# Side-chain changes in a minibinder for a P22AR C-terminal domain-containing protein

The target was the P22AR C-terminal domain-containing protein from Xenorhabdus bovienii, possibly a single domain of it.

Target sequence: MLEGEYIAKEKYSVPKAQQQLSDDELITLCWSWKYLSFCCAYMSDVYPILKAAEHRLAGKFHSMTEDGFRSAREVQSILHRLSADLEPNTFDNSRILRNLRQEFLPLP

Starting binder: SKKMFKKMEKALKDFFKFTLDQYALIVNKLAKKGKLTKEEEKRFRKFGKNLKDFFKEVLKEFFGS

Backbone model:
């Protein structure tokens, strides 16, 4: 269940400041973007299998992962700007900020 | 085993729904606080929508009836 993975997200219940977006919420958004980007990469790995099987979703997997990667890069540049002032002060925080600032998406 | 595949399907559904819901919630907060231009908001929402629609088709085709 969740214990195998993480999280992090449930164990890190950030107290909801009323109308303010906290730094932790922005970090959560960055992680959500990263996990959704991993989905694009994993589906790109599935495409050759579907193509070889002449599966009817092969073309959609190909086009959607390409569109997904393109969109993910556009969002990444915005996240980089939004997070530029965040301090890498926790272990998880440092990893995602480094990812945004030094690496683009893992591409096939 | 069939039991393992059912657990994997549920885990994938739960993970993707949770991640997309958190993404959308925070994007809505950023847009409401004026932290995003209209174009930036459109790009955030396009990314979320593309993956949501894609994942729905994957779930329907491989795990749904």
């Amino acid at each position: 269940m969740l214990e195998g993975e993480y999280i992090a997200k449930e164990k890190y219940s950030v107290p909801k400041a009323q109308q303010q977006l906290s730094d932790d919420e922005l970090i959560t958004l960055c992680w959500s973007w990263k996990y959704l980007s991993f989905c694009c990469a994993y589906m790109s790995d599935v495409y050759p299998i579907l193509k070889a099987a002449e599966h009817r979703l092969a073309g959609k997997f190909h086009s959607m992962t390409e569109d997904g990667f393109r969109s993910a890069r556009e969002v990444q540049s915005i996240l980089h700007r939004l997070s530029a002032d965040l301090e890498p002060n926790t272990f998880d925080n440092s990893r995602i900020l480094r990812n945004l600032r030094q690496e683009f998406l893992p591409l096939p | 085993s069939k039991k393992m595949f059912k657990k994997m399907e549920k885990a994938l559904k739960d993970f993707f729904k949770f991640t997309l819901d958190q993404y959308a919630l925070i994007v809505n907060k950023l847009a409401k606080k004026g932290k995003l231009t209209k174009e930036e908001e459109k790009r955030f929402r396009k990314f979320g929508k593309n993956l949501k629609d894609f994942f729905k088709e994957v779930l329907k085709e491989f795990f749904g009836s």

Nobody measured binding here: every structure and outcome came from a model that predicts structures.

## The polar rim

We began with E57D in the binder's second helix, where the glutamate lay against target K60 and formed a salt bridge with it. The substitution was predicted to be neutral. Aspartate kept that bridge, which suggested that the flexible lysine could meet a shorter acid. We stayed with the starting design.

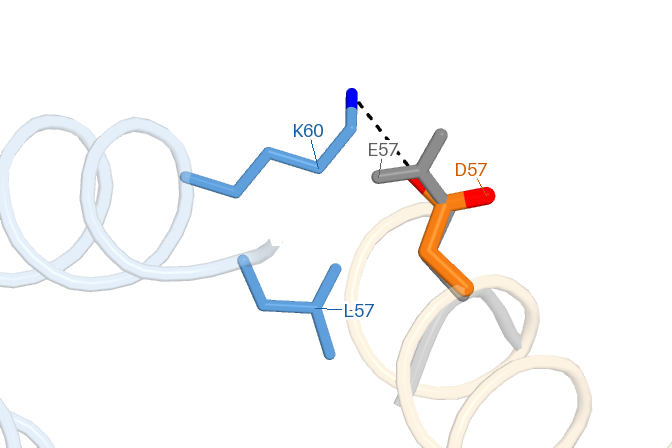
E57D beside target L57 and K60, with the old side chain in gray, the new one in orange and target residues in blue. Here and below, any dashes link polar atoms that lie close in one sampled model; the text counts only contacts that most of the models share.

The second step, K35Q, was in the loop between the binder's helices, where the lysine only grazed target R81 and L82. This one ranked better and became the current lead. The glutamine rested against target Q20 and hydrogen-bonded to the backbone of L21, while binder K33 gained contact with target Q19 and Q20. An uncharged amide probably suited this target loop, whose backbone offered it a partner.

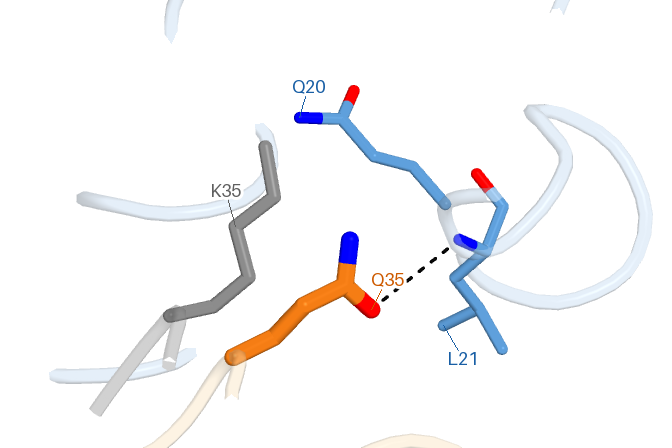
K35Q with target Q20 and L21.

Next came E40Q and E61D together, at opposite ends of helix 2. Binder E40 had touched target I78 and paired with R81. Binder E61 had a salt bridge to target R56, a hydrogen bond to H55 and contact with L57. The pair was disfavored by the calculation and dropped. The model could not place this binder reliably, so we had no new contacts to read and could not blame either substitution alone.

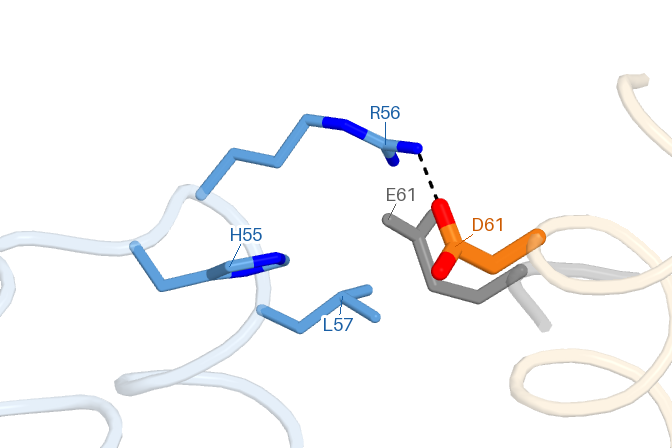
E61D with target H55, R56 and L57.

Step four changed binder E40 alone, with E40M replacing the acid beside target I78 and R81. It was expected to hurt, and we kept the glutamate. Again no dependable binding arrangement emerged. A nonpolar methionine may have been a poor match for this charged edge, but that remained a guess.

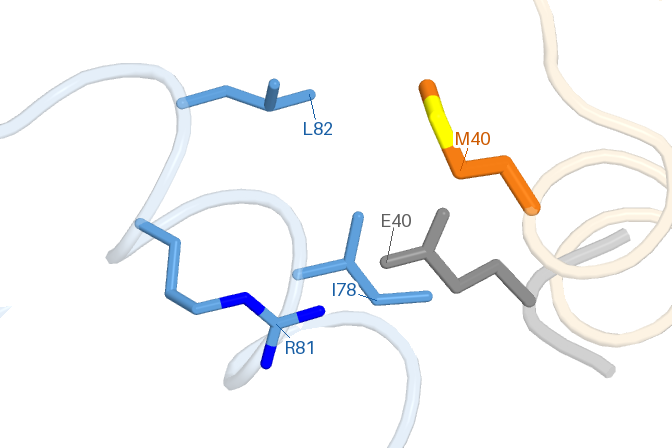
E40M with target I78, R81 and L82.

## Helix 1 and the middle of the interface

F5A removed an aromatic ring near the start of the binder, one with no consistent contact with the target. The calculation favored it, and it joined the current lead. Alanine had no consistent contact either, so the interface did not explain the gain. Its strong preference for helices may have helped the binder's own fold.

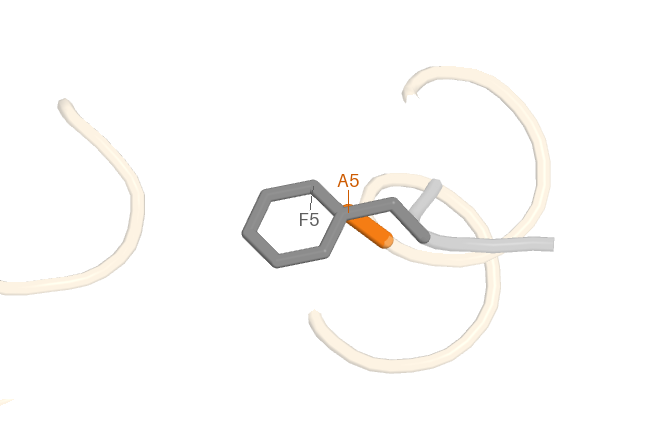
F5A, with no target residue near enough to be drawn.

Y23F then took the hydroxyl off a binder tyrosine that lay against target L29, S32 and L36. The design ranked worse and was set aside. Phenylalanine touched the same residues, although binder I26 lost target E25 and binder N50 lost its hydrogen bond to target S71. The hydroxyl seemed to matter, but the ring's contacts did not show why.

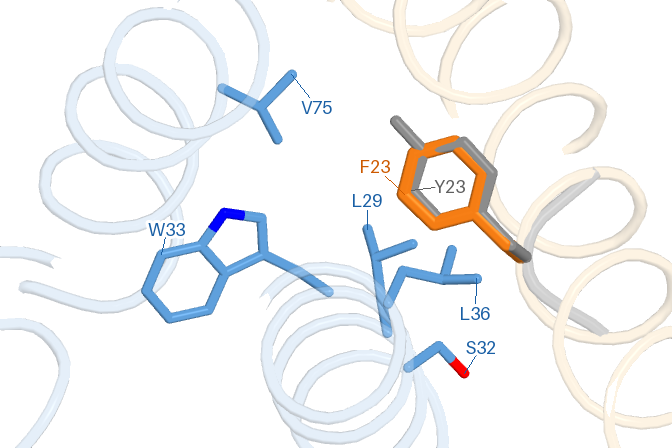
Y23F with target L29, S32, W33, L36 and V75.

Step seven combined K7E and F44L. Binder K7 had no regular partner on the target, whereas F44 sat among target L29, V75, I78 and L79. Together they were predicted to be beneficial, and both were carried forward. E7 also stayed clear of the target, and the smaller L44 kept only V75 and I78. Binder F15 picked up target Y35 and binder F54 picked up K60, while a few other contacts disappeared, including the hydrogen bond from binder N50 to target S71. Leucine may have fitted the hydrophobic patch more easily, or the charge reversal may have helped indirectly; this step could not separate them.

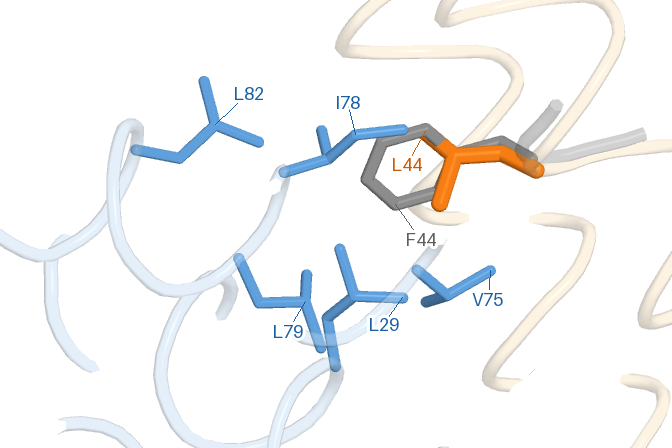
F44L with target L29, V75, I78, L79 and L82.

Back in the binder's loop, L36H replaced a leucine that brushed target I78, R81 and L82. The prediction was deleterious, so leucine stayed. Histidine retained only a faint contact with R81. Even light nonpolar contact may have been useful here, or leucine may have supported the loop's shape.

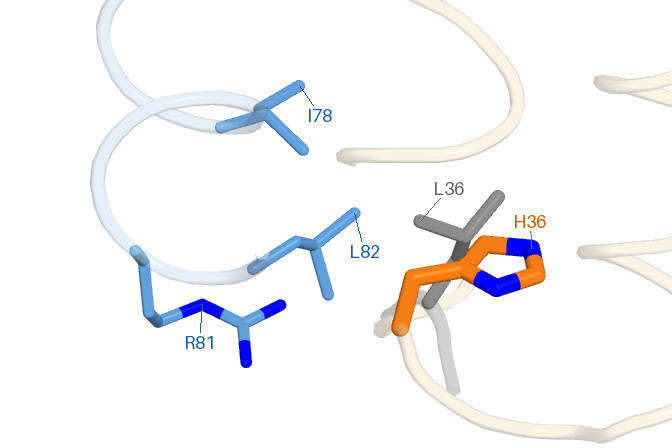
L36H with target I78, R81 and L82.

I26F enlarged a helix 1 residue that contacted target L21, E25, T28 and L29. It ranked about the same and was not adopted. The ring met the same neighbors, and binder L30 gained contact with target L29. In this arrangement, the site apparently accepted more hydrophobic bulk without rewarding it.

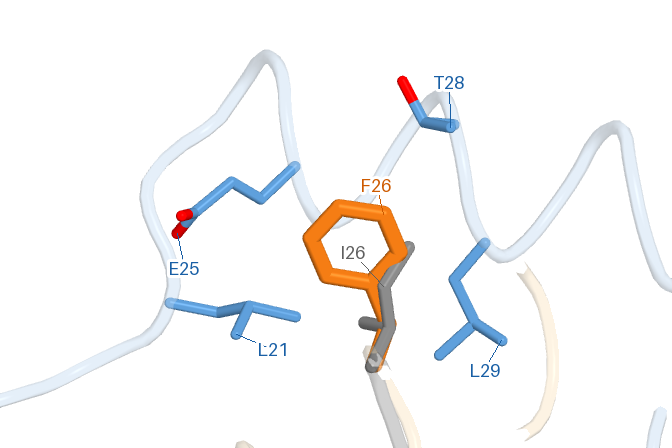
I26F with target L21, E25, T28 and L29, the old binder overlaid on the new pose.

## The ends of helix 2 and the approach to the loop

Step ten returned to E40Q, now by itself, where the binder's glutamate still touched target I78 and formed a salt bridge with R81. It was strongly favored by the calculation and became the current lead. Glutamine only skimmed target E74 and I78, and the whole binder shifted. Binder F15 moved from target Y35 to C39 and Y42, binder F18 took up Y35, and binder T19 left target S32 and L36.

The gain probably came from this new seating, since Q40 itself touched so little. Removing the charge may have released the binder from R81, or eased repulsion from E74, while keeping the position polar. The same substitution had been part of a disfavored pair in step three, but that design carried E61D and lacked F5A, K7E and F44L. Any of those differences could have mattered.

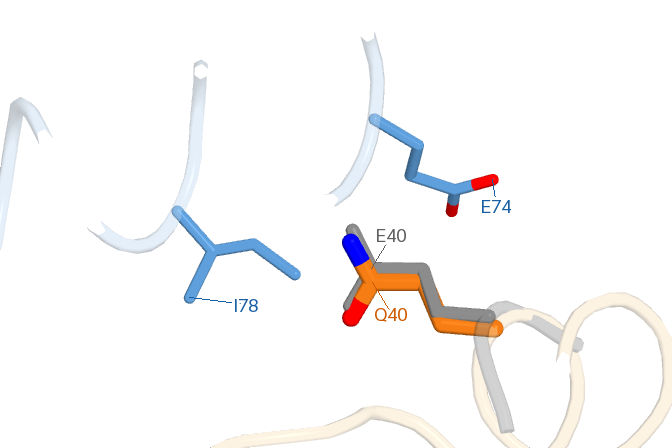
E40Q with target E74 and I78, the old binder overlaid on the new pose.

At the far end of helix 2 came E61Q with F62W. Binder E61 had engaged target H55, R56 and L57, and binder F62 had leaned on H55. The calculation neither favored nor disfavored the pair, and the current lead stood. Q61 hydrogen-bonded to R56 in place of the salt bridge, and binder E57 also lost its bridge to R56. W62 reached target L50, L57 and F61 and hydrogen-bonded to H55. The added packing may have offset the lost charge pairing, though neither substitution was tested alone.

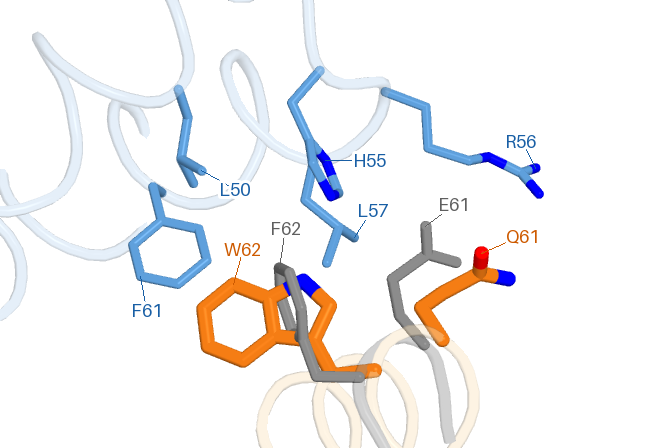
F62W and E61Q with target L50, H55, R56, L57 and F61.

L30I altered the branching of a binder leucine that lay against target L29 and I78. The predicted effect was neutral, and we retained leucine. Isoleucine kept I78 but lost L29, suggesting some freedom in the shape of this hydrophobic side chain.

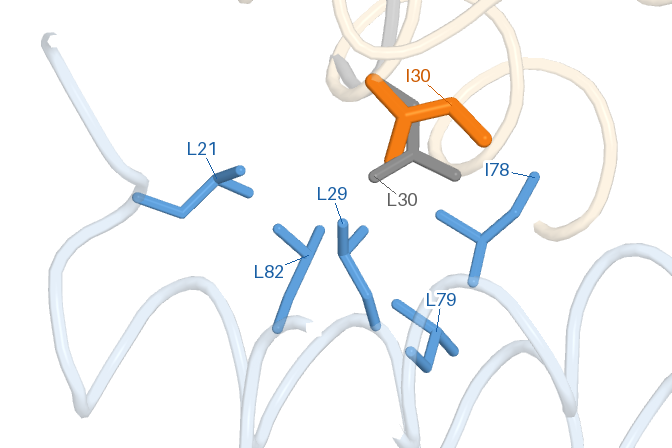
L30I with target L21, L29, I78, L79 and L82.

K33R kept the positive charge at the end of helix 1. The binder's lysine had rested on target Q19 and L21, with a hydrogen bond from its own backbone to that of Q19. The substitution was expected to hurt badly and was rejected. Arginine hydrogen-bonded to the backbone of target Q19 and Q20 but left L21, and the binder shifted. Binder F15 lost target C39 and Y42, binder F18 lost Y35, and binder T19 returned to target L36. The broader guanidinium group may have formed its local bonds at the expense of the seating reached in step ten.

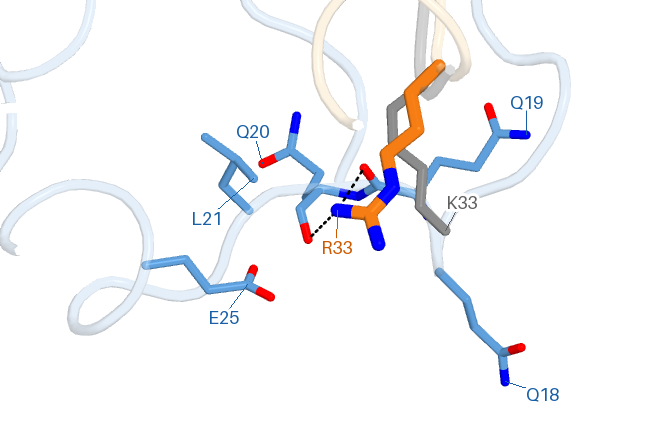
K33R with target Q18, Q19, Q20, L21 and E25, the old binder overlaid on the new pose.

## The hydrophobic face

F54Y added a hydroxyl to a binder ring surrounded by target M43, K60, F61 and M64. It ranked worse, so phenylalanine remained. Tyrosine had the same neighbors and gained no hydrogen bond to the target. Placing a polar group in this largely nonpolar pocket probably carried a cost.

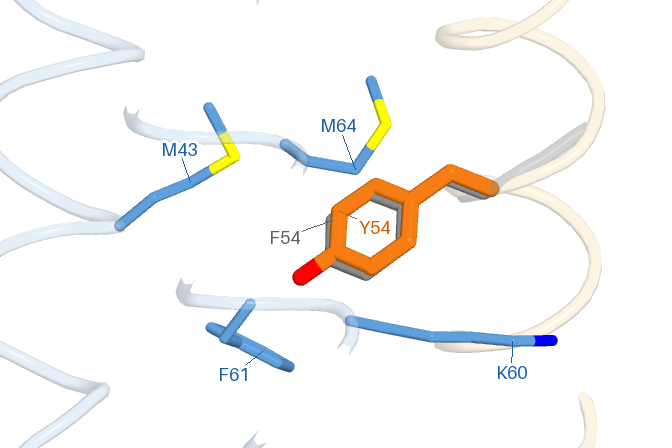
F54Y with target M43, K60, F61 and M64.

F15W enlarged the binder ring that sat on target C39 and Y42. This was predicted to be neutral and was not kept. Tryptophan held on to Y42 but lost C39, so its greater surface apparently brought no better fit.

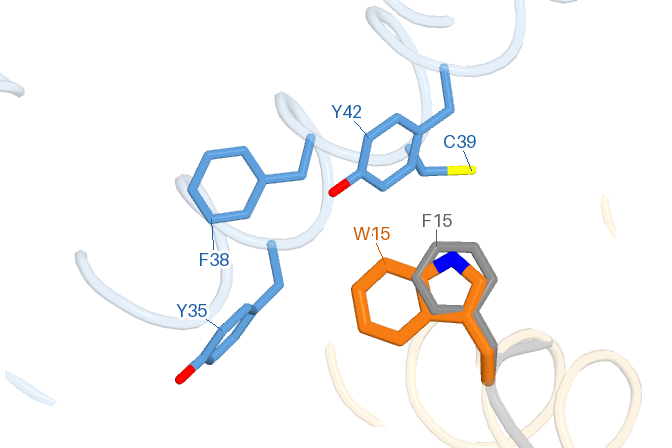
F15W with target Y35, F38, C39 and Y42.

I26S put a small polar side chain at binder position 26, where isoleucine had contacted target S32, W33 and V75 since the shift in step ten. The substitution was predicted to be strongly deleterious and was discarded. Serine touched only target L29, and the binder moved again. Binder F15 lost target Y42, binder F18 lost Y35 and binder T19 lost C39, while binder T19 and L20 settled on target L36. Because phenylalanine had been tolerated here, albeit in the earlier arrangement, the likely requirement was enough hydrophobic bulk to anchor helix 1.

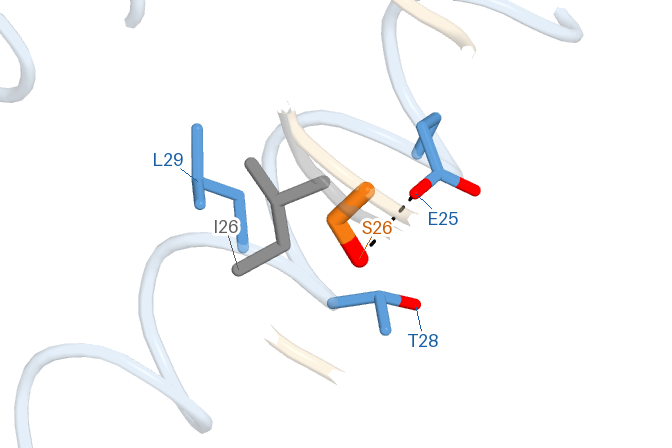
I26S with target E25, T28 and L29, the old binder overlaid on the new pose.

## The interface as a whole

The best design was the one from step ten, carrying F5A, K7E, K35Q, E40Q and F44L. It ranked far better than the starting design, and its interface was predicted with confidence.

Final binder: SKKMAKEMEKALKDFFKFTLDQYALIVNKLAKKGQLTKEQEKRLRKFGKNLKDFFKEVLKEFFGS

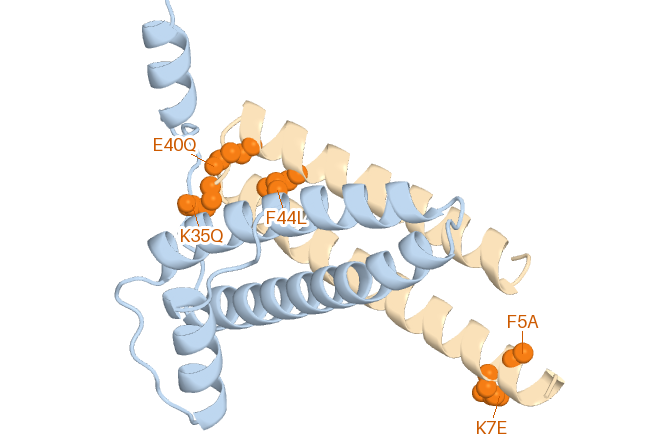
The final complex, with the target in pale blue, the binder in pale orange and side chains that differ from the start as orange spheres.

The predictions favored a hydrophobic face spanning both binder helices. On helix 1, that meant a sizable nonpolar residue at 26 against target W33 and V75, an aromatic at 15 against Y42, an aliphatic residue at 30 against I78, and tyrosine at 23 against L36. On helix 2, it meant phenylalanine at 54 among target M43, F61 and M64. Binder L44 lay against target S71 and V75, though its substitution was never isolated. Binder F18 on target Y35 and binder F47 near target M64 extended this face but were never varied.

Around the rim, the predictions favored lysine at binder position 33 and glutamine at 35 beside the target's loop around Q19, with leucine at 36. In the final background they preferred glutamine at 40, even at the price of a salt bridge. Either acid served at binder position 57 opposite target K60 when tested in the starting design.

The calculation disfavored serine at binder position 26 and arginine at 33 most strongly, and both moved the binder on the target. It also argued against adding a hydroxyl at 54, removing one at 23, histidine at 36 and, in the background tested, methionine at 40. Larger rings at 15 and 26 brought no predicted gain.